The surface this antibody Fv covered on antibiotic biosynthesis monooxygenase, from Mycobacterium, ran along a helix, through a loop and into a strand, with the end of a second helix alongside. It offered aromatic and aliphatic side chains, exposed backbone and scattered charges.

Target sequence: MPVTVILELKLKPESVPAAREVMGRALQVTRAFDGNLRTDVLVDEDDEAHWIIYELWDTVEHDEAYRAFRAGEGKLTELPPLLAAPPVKTRYITSDI

Starting Fv: VH: QVQLVQSGGGLVKPGGSLRLSCAASGFTISRSWMSWIRQAPGKGLEWVSDINKYNGNIEYADFVKGRLTISRDNVKNSMYLHMNSLRVEDTAVYYCARYTLPKSVWGQGTLVTVSA VL: EIVMTQSPGTLSLSPGETATLSCRASQMDPFGYIAWYQQRRGQAPRLLIYGASIRATDTPDRFRGSGSGTDFILTISRLEPEDFAVYYCQYAKPGFRTFGQGTKLEIK

Predicted starting complex, target first:
């Protein structure tokens, strides 16, 4: 069953240009990762430093394998200094409503 | 379990046509970045084309446009390289590949020989 | 427009030695991404390194990728007989891929 992951990033305003480069490179890996069906960067129209990373994964296991990668060999060491707050990750299933 | 099995290929005269096939098992081609890469005898790897997994858009290397085209058949879970107006310099082993991380998948390669 | 240049063309070494293979991109693209592939004689290529420095599945830890900007290095420590092969670097971005011409690592 596909799952949706919403990753909320709150950037330091002065770090937005650097974050675009860091995430631009990082998301090439994300988009190529096994089970990634879609990855989009959504920017708050009222706050350029507030981003949502929208991700669609084929299964929970694919999402979990990708998160394990980012906790280990794929750790994004350049990203934490650019954040104003810790990232918030929330996973959803699609409703039949 | 995950594999790409290629078929087609062979000897063809200049100006001729050929269709290469690439059948996938253990994954869904329509949800994958798929590529064709070729290698002339004794030479290096050369990118031919990609299919974008999100929207199905196809990109070709500049040398290929108009002569080689890529397609998918999602029911058969297969990808094809349609080759037309072949030239002697198109002689190569042709690989299909799935660009997947952390491990990619490559077919075994199919030889195409273009010779008078 | 982006050309990948590998050096040396051929590298002759013995098992147990360390190989250093270089790859230069003609341009810097912030969204570009570097991969390294190994091709043993008679086989399809296999992915070794992606994102310039991250080992693919089953890549031994003696393989290390490094570099930034336009200059990238593959280091292979403690060469094993199966490491004598051709190595290709690849530059990739959405809609475009290109390989270097390859470095042949041969047994001396």
């Amino acid at each position: 069953m596909p799952v949706t992951v919403i990753l909320e990033l709150k950037l330091k305003p002065e770090s937005v240009p650097a974050a675009r480069e860091v995430m631009g490179r990082a998301l090439q890996v994300t988009r190529a990762f096994d089970g990634n069906l879609r990855t989009d960067v959504l920017v708050d129209e009222d706050d350029e430093a507030h981003w949502i990373i929208y991700e669609l994964w084929d299964t929970v296991e694919h999402d979990e394998a990708y998160r394990a990668f980012r906790a280990g060999e794929g750790k994004l060491t350049e990203l934490p200094p650019l954040l104003a707050a810790p990232p918030v990750k929330t996973r959803y299933i699609t409703s039949d409503i | 379990q995950v594999q790409l099995v290629q078929s087609g290929g062979g000897l063809v005269k200049p100006g001729g046509s050929l269709r290469l096939s690439c059948a996938a098992s253990g994954f869904t081609i329509s949800r994958s970045w798929m590529s064709w890469i070729r290698q002339a005898p004794g030479k290096g790897l050369e990118w031919v084309s990609d299919i974008n997994k999100y929207n199905g858009n196809i990109e070709y290397a500049d040398f290929v446009k108009g002569r080689l085209t890529i397609s998918r058949d999602n029911v058969k879970n297969s990808m094809y390289l349609h080759m037309n107006s072949l030239r002697v310099e198109d002689t190569a082993v042709y690989y299909c590949a799935r660009y997947t991380l952390p491990k990619s998948v490559w077919g075994q390669g199919t030889l195409v020989t273009v010779s008078a | 427009e982006i050309v990948m240049t590998q050096s040396p063309g051929t590298l002759s070494l013995s098992p147990g030695e360390t190989a250093t293979l270089s790859c230069r991109a003609s341009q810097m693209d912030p969204f570009g991404y570097i991969a390294w592939y190994q091709q043993r004689r008679g086989q399809a290529p296999r992915l070794l390194i992606y994102g310039a420095s991250i080992r693919a599945t089953d890549t031994p830890d003696r393989f290390r990728g490094s570099g930034s900007g336009t200059d990238f290095i593959l280091t292979i420590s403690r060469l094993e007989p199966e490491d004598f092969a051709v190595y290709y670097c690849q530059y990739a971005k959405p809609g475009f891929r290109t390989f270097g011409q390859g470095t042949k690592l041969e047994i001396k």

All structures and outcomes here were computed, and none was checked by experiment. Binder residues carry H: for the heavy chain or L: for the light, target residues have no prefix, and numbering is sequential along each chain.

Trial 1 made L:Pro30→Ile and L:Tyr33→Arg in the starting design. The proline lay against Glu21, while the tyrosine had no stable contact. The variant was a poorer predicted binder. L:Ile30 still met Glu21, and L:Arg33 reached Gln28 and hydrogen-bonded to the backbone of Arg25. That brought two positive charges together, which may have outweighed the new bond.

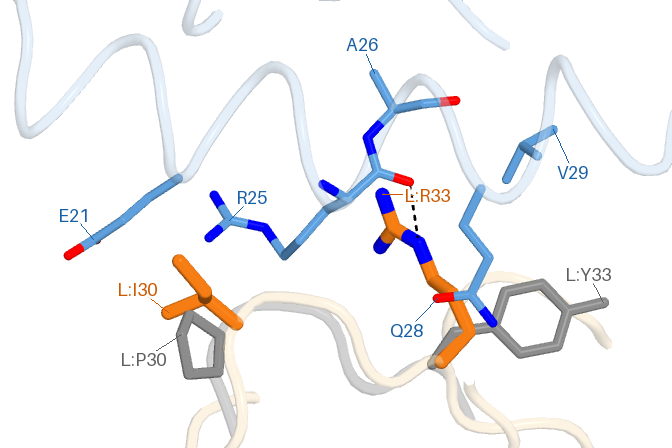
L:Tyr33→Arg and L:Pro30→Ile near Glu21, Arg25 and Gln28, with old side chains gray, new ones orange and target residues blue. Each close-up shows one of several predicted models, with close polar atoms joined by dashes; some don't hold up in repeat predictions, and the text doesn't count them.

Trial 2 paired H:Lys53→Arg with L:Arg97→Thr. The lysine hydrogen-bonded to the backbone of Arg31 and Asn36, whereas L:Arg97 had no regular partner on the target. The pair was predicted to diminish binding. No reliable pose emerged, though arginine's broader tip might fit that backbone site less well.

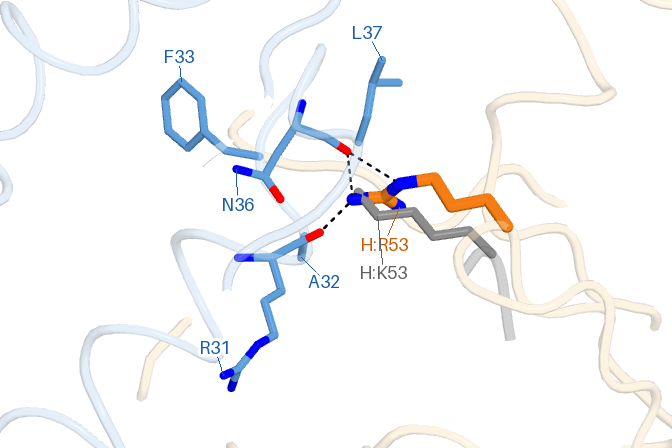
H:Lys53→Arg beside Arg31, Asn36 and Leu37.

In trial 3, H:Thr100→Ala and L:Ile54→Leu changed residues resting on Asp34 and Phe69, respectively. This was a better predicted binder and became the current lead. The alanine only grazed Ala32, while the leucine touched both Phe69 and Glu73. Its wider reach may have helped, but neither mutation was tested alone.

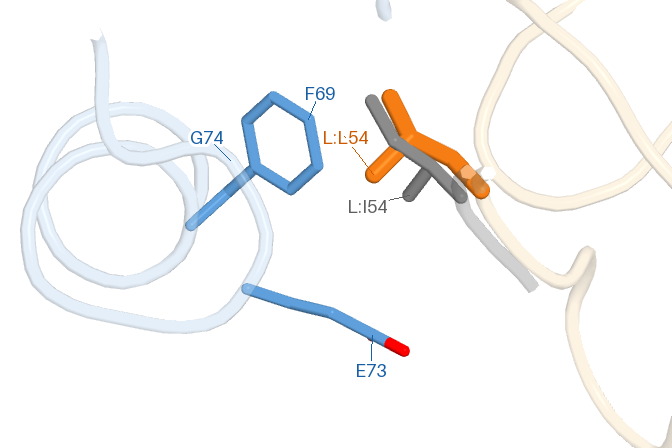
L:Ile54→Leu with Phe69, Glu73 and Gly74.

Trial 4 combined H:Arg98→Tyr, L:Phe31→Trp, L:Tyr50→His and L:Pro94→Ser. The arginine formed a salt bridge with Asp34, the phenylalanine touched Gly24, the tyrosine spanned Val29 and Phe69, and the proline met Gln28. Predicted binding diminished sharply. Although L:Trp31 gained a backbone hydrogen bond to Gln28, the salt bridge became a hydrogen bond, L:His50 lost Val29 and L:Ser94 lost contact. Weaker charge pairing and hydrophobic packing were plausible causes.

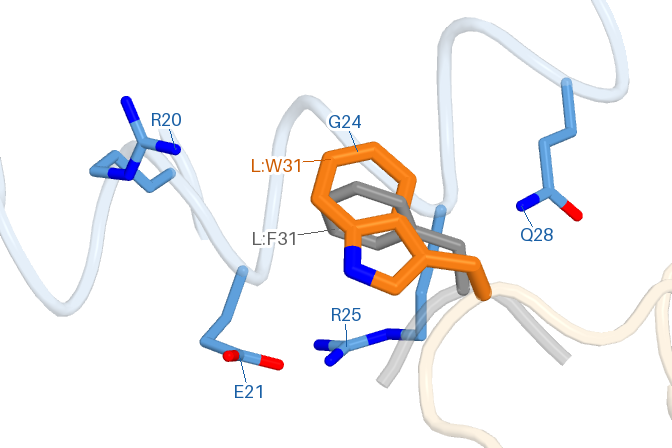
L:Phe31→Trp near Gly24 and Gln28.

Trial 5 made H:Arg98→Asn and L:Tyr50→Val, again altering the Asp34 salt bridge and the ring over Val29 and Phe69. The result was a far poorer predicted binder, with no dependable pose. At least one of the two original residues therefore seemed important.

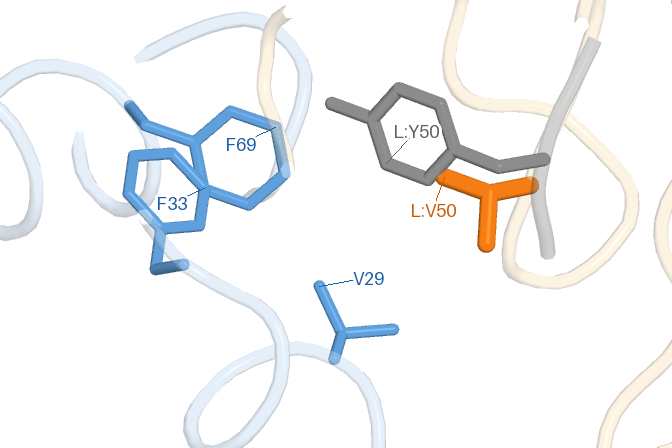
L:Tyr50→Val with Val29, Phe33 and Phe69.

Trial 6 introduced H:Trp33→Asp, L:Tyr33→His and L:Arg55→Tyr. The first two residues brushed Arg31 and Gln28, respectively, and the third formed a salt bridge with Glu73. Predicted binding was about unchanged, so the current lead stayed. L:His33 settled against Val29, while the other two made no lasting contact. The Glu73 bridge looked dispensable, unless the new packing offset its loss.

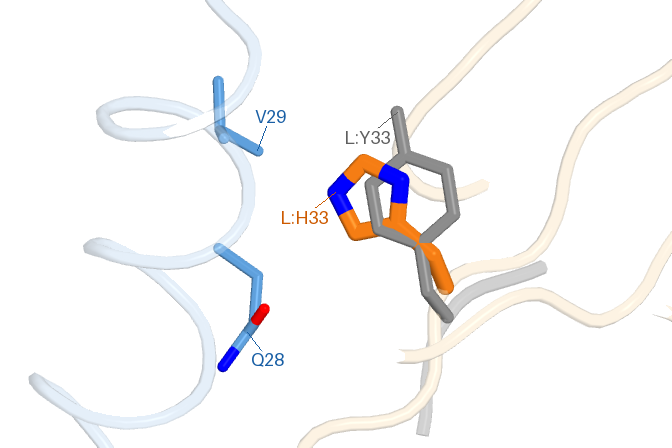
L:Tyr33→His beside Gln28 and Val29.

Trial 7 brought together H:Arg31→Glu, H:Tyr54→His, L:Phe31→Trp and L:Tyr50→Phe. H:Arg31 touched Leu37 and paired with Asp58, and H:Tyr54 lay along Arg31, Leu37 and Arg38, hydrogen-bonding to Asn36 and the Thr39 backbone. The light-chain rings covered Gly24, Val29 and Phe69. These mutations were predicted to diminish binding. All three new rings stayed engaged, but H:Glu31 only skimmed Leu37 and could not pair with acidic Asp58, making the charge reversal a likely culprit.

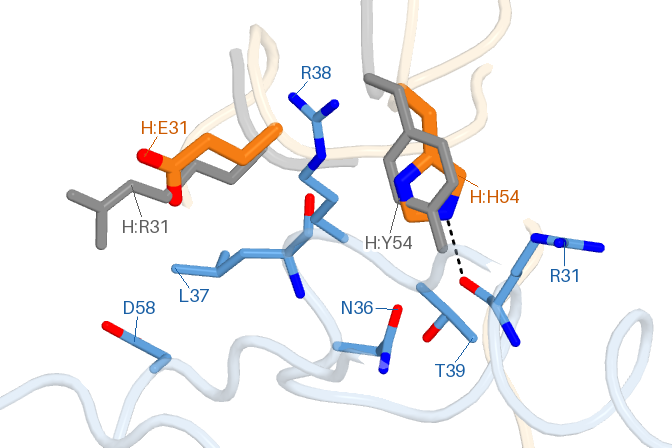
H:Tyr54→His and H:Arg31→Glu near Asn36, Leu37 and Asp58.

Trial 8 tested H:Arg31→Gln, H:Tyr99→Arg, L:Tyr50→Asn and L:Leu54→Ile. The heavy-chain residues had contacted Leu37, Asp58 and Ala32, and the light-chain pair Val29, Phe69 and Glu73. A much poorer predicted binder resulted. Its placement was uncertain, so contacts could not explain the drop.

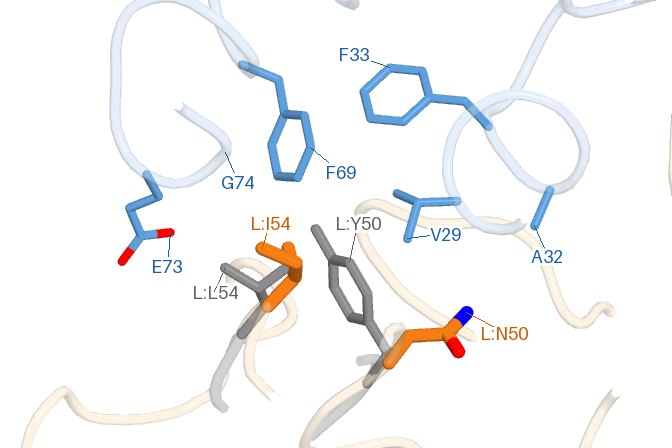
L:Leu54→Ile and L:Tyr50→Asn around Val29, Phe69 and Glu73.

Trial 9 made H:Arg98→Phe, H:Tyr99→Leu, L:Phe31→Trp and L:Tyr50→Pro, replacing the partners of Asp34, Ala32, Gly24 and the Val29–Phe69 patch. The set was predicted to diminish binding greatly, and no trustworthy pose was found. As in trial 5, losing the salt bridge and the L:Tyr50 ring together may have been too costly.

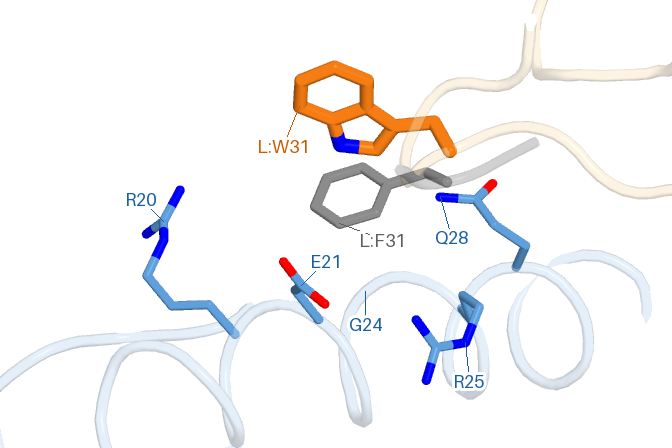
L:Phe31→Trp near Gly24 and Gln28, with the variant laid onto the earlier design's pose.

Trial 10 combined H:Asn57→Glu, L:Phe31→Lys and L:Leu54→Tyr. The asparagine had no consistent contact, the phenylalanine touched Gly24, and the leucine met Phe69 and Glu73. Together they were predicted to boost binding, and all were carried into the current lead. H:Glu57 remained unengaged, L:Lys31 lay against Arg25, and L:Tyr54 added Gly74 to the leucine's contacts. A broad ring may have covered this helix end better, even as H:Arg31 and H:Tyr54 shed some contacts.

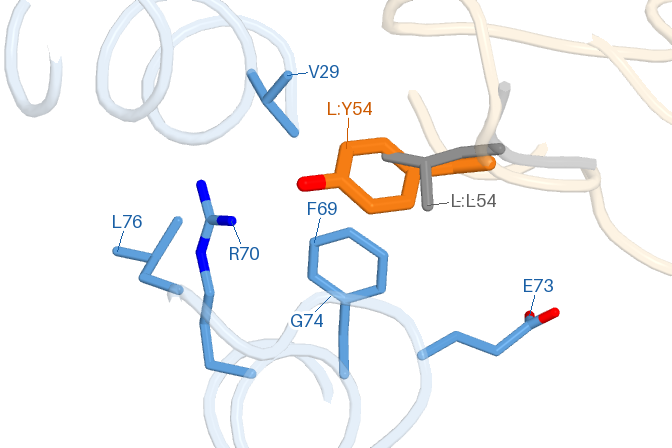
L:Leu54→Tyr with Phe69, Glu73 and Gly74.

In trial 11, H:Lys53→Glu and H:Tyr99→Val replaced the lysine bonded to the Arg31 and Asn36 backbone and the tyrosine on Ala32. This made a far poorer predicted binder. The glutamate held no stable contact, and the valine hardly reached Ala32. Lysine can donate hydrogen bonds to backbone carbonyls and charged glutamate cannot, which probably contributed.

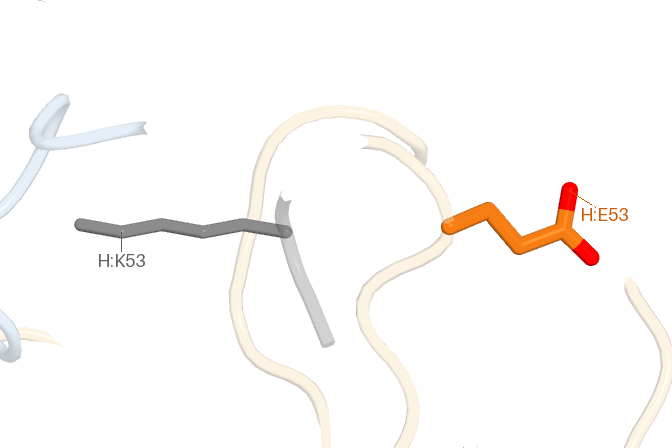
H:Lys53→Glu, with the old binder laid onto the new pose and no target residue close enough to draw.

Trial 12 paired H:Tyr99→Leu, at the Ala32 contact, with L:Pro94→Arg, at a position by then out of steady contact. Predicted binding diminished. Neither new side chain engaged the target, so the missing ring may have mattered, although L:Tyr33 picked up Ala32.

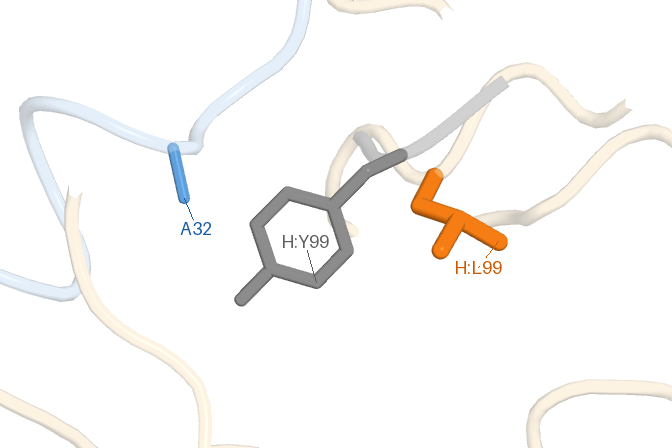
H:Tyr99→Leu beside Ala32.

Trial 13 made H:Thr28→Ser, L:Pro30→Asn and L:Phe96→Gly, none at a position then in regular contact with the target. Predicted binding stayed roughly level, and the mutations were not kept. L:Asn30 hydrogen-bonded to the Arg20 backbone and touched Glu21 and Gly24, while H:Arg31 and H:Tyr54 regained contacts. Why these additions brought no benefit was unclear.

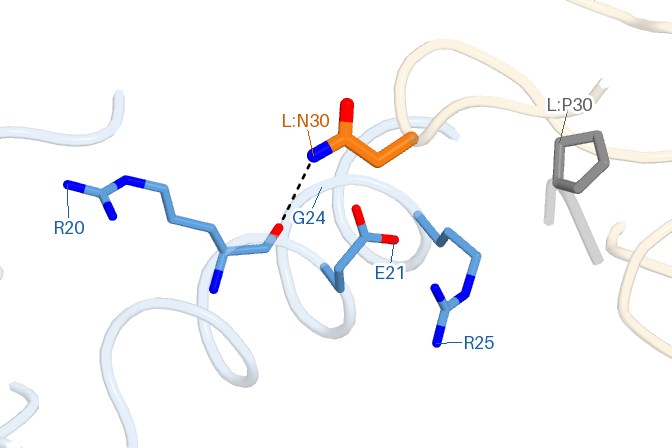
L:Pro30→Asn near Arg20, Glu21 and Gly24, with the old binder laid onto the new pose.

Trial 14 introduced H:Tyr99→Asn, L:Tyr50→Thr and L:Tyr54→Glu. Between them, these tyrosines covered Val29, Ala32, Phe33, Phe69, Glu73 and Gly74. The variant was a much poorer predicted binder and could not be placed reliably. Smaller polar residues presumably suited the hydrophobic patch badly, and Glu73 may have repelled the glutamate.

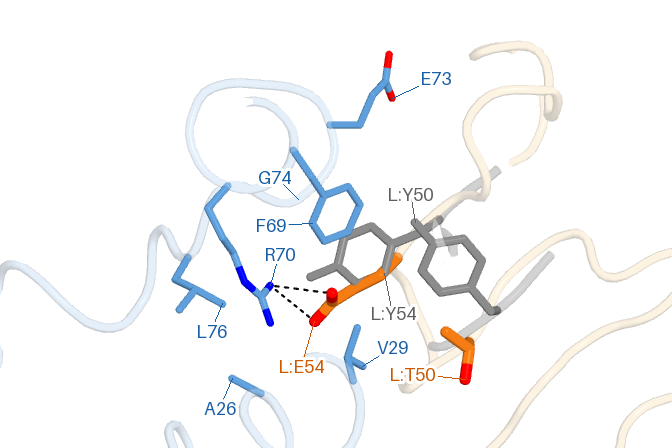
L:Tyr54→Glu and L:Tyr50→Thr near Val29, Phe69 and Glu73.

Trial 15 tested H:Pro102→Arg and L:Arg55→Leu. The proline sat against Phe33, and the arginine by then only brushed Glu73. The pair was predicted to diminish binding steeply, leaving no credible pose. Because trial 6 had tolerated replacing L:Arg55, suspicion fell on putting a long, charged residue beside Phe33.

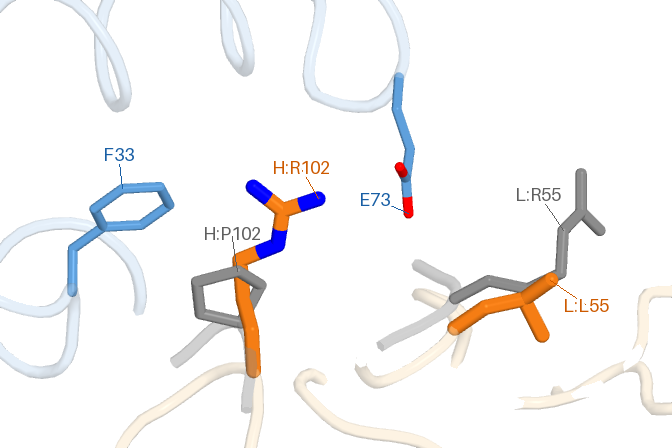
H:Pro102→Arg and L:Arg55→Leu with Phe33 and Glu73.

Trial 16 combined H:Tyr54→Leu, H:Leu101→Phe, L:Pro30→Asn and L:Arg97→Thr. H:Tyr54 touched Leu37, and H:Leu101 nestled among Val29, Ala32 and Phe33, its backbone hydrogen-bonded to those of Ala32 and Asp34. Neither light-chain residue had a persistent contact. The design was a better predicted binder and became the current lead.

Both heavy-chain replacements kept those contacts, and L:Asn30 touched Gly24 and made a backbone hydrogen bond to Gln28. L:Thr97 stayed unengaged, while H:Trp33 met Ala32 as H:Tyr99 left it. The larger H:Phe101 may have filled its hydrophobic site more fully, but its share could not be isolated.

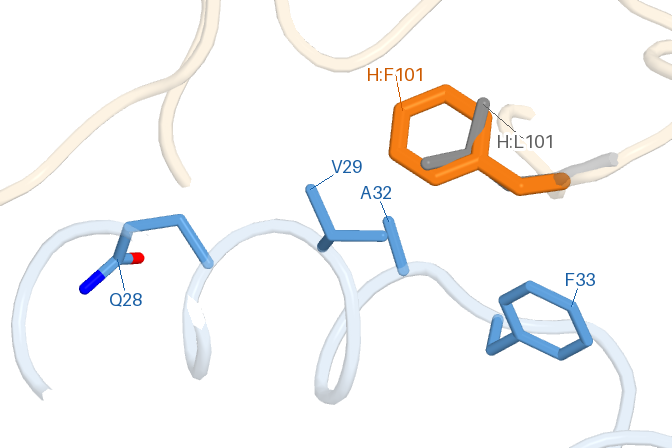
H:Leu101→Phe among Val29, Ala32 and Phe33.

That design was the best overall, a far better predicted binder than the start, with a confidently modelled interface. It carried H:Tyr54→Leu, H:Asn57→Glu, H:Thr100→Ala, H:Leu101→Phe, L:Pro30→Asn, L:Phe31→Lys, L:Ile54→Tyr (by way of leucine) and L:Arg97→Thr.

Final Fv: VH: QVQLVQSGGGLVKPGGSLRLSCAASGFTISRSWMSWIRQAPGKGLEWVSDINKLNGEIEYADFVKGRLTISRDNVKNSMYLHMNSLRVEDTAVYYCARYAFPKSVWGQGTLVTVSA VL: EIVMTQSPGTLSLSPGETATLSCRASQMDNKGYIAWYQQRRGQAPRLLIYGASYRATDTPDRFRGSGSGTDFILTISRLEPEDFAVYYCQYAKPGFTTFGQGTKLEIK

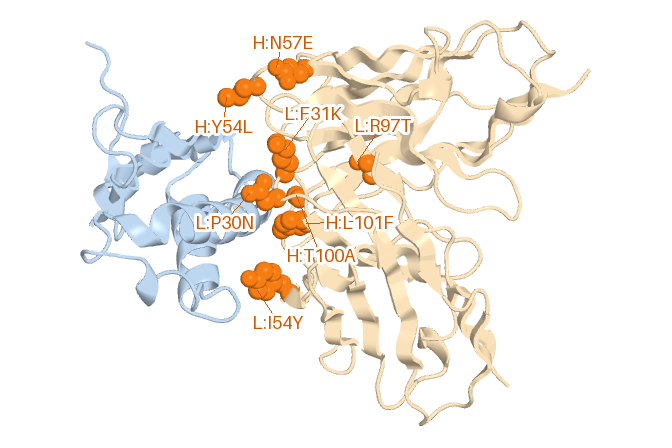
The final complex, with the target pale blue, the binder pale orange and side chains that differ from the start as orange spheres.

Since mutations always came in groups, the lessons for single positions were inferences. The predictions favored broad hydrophobic cover of Val29, Ala32, Phe33 and Phe69, supplied by aromatic H:Phe101, L:Tyr50 and L:Tyr54 and compact H:Pro102. Around that core, they favored positive H:Arg98 and H:Arg31 opposite Asp34 and Asp58, along with hydrogen bonds to the target's backbone from the H:Lys53 side chain and the H:Phe101 main chain. Leucine sufficed at H:54 against Leu37, and the Glu73 salt bridge appeared optional.

The changes to avoid, by these predictions, were small or polar replacements for L:Tyr50, acids at H:31, H:53 or L:54, and arginine beside Arg25 or in place of H:Pro102. Every variant that replaced H:Lys53, H:Arg98, H:Tyr99 or L:Tyr50 was a poorer predicted binder, so the favored route was to keep those residues and extend the aromatic cover around them.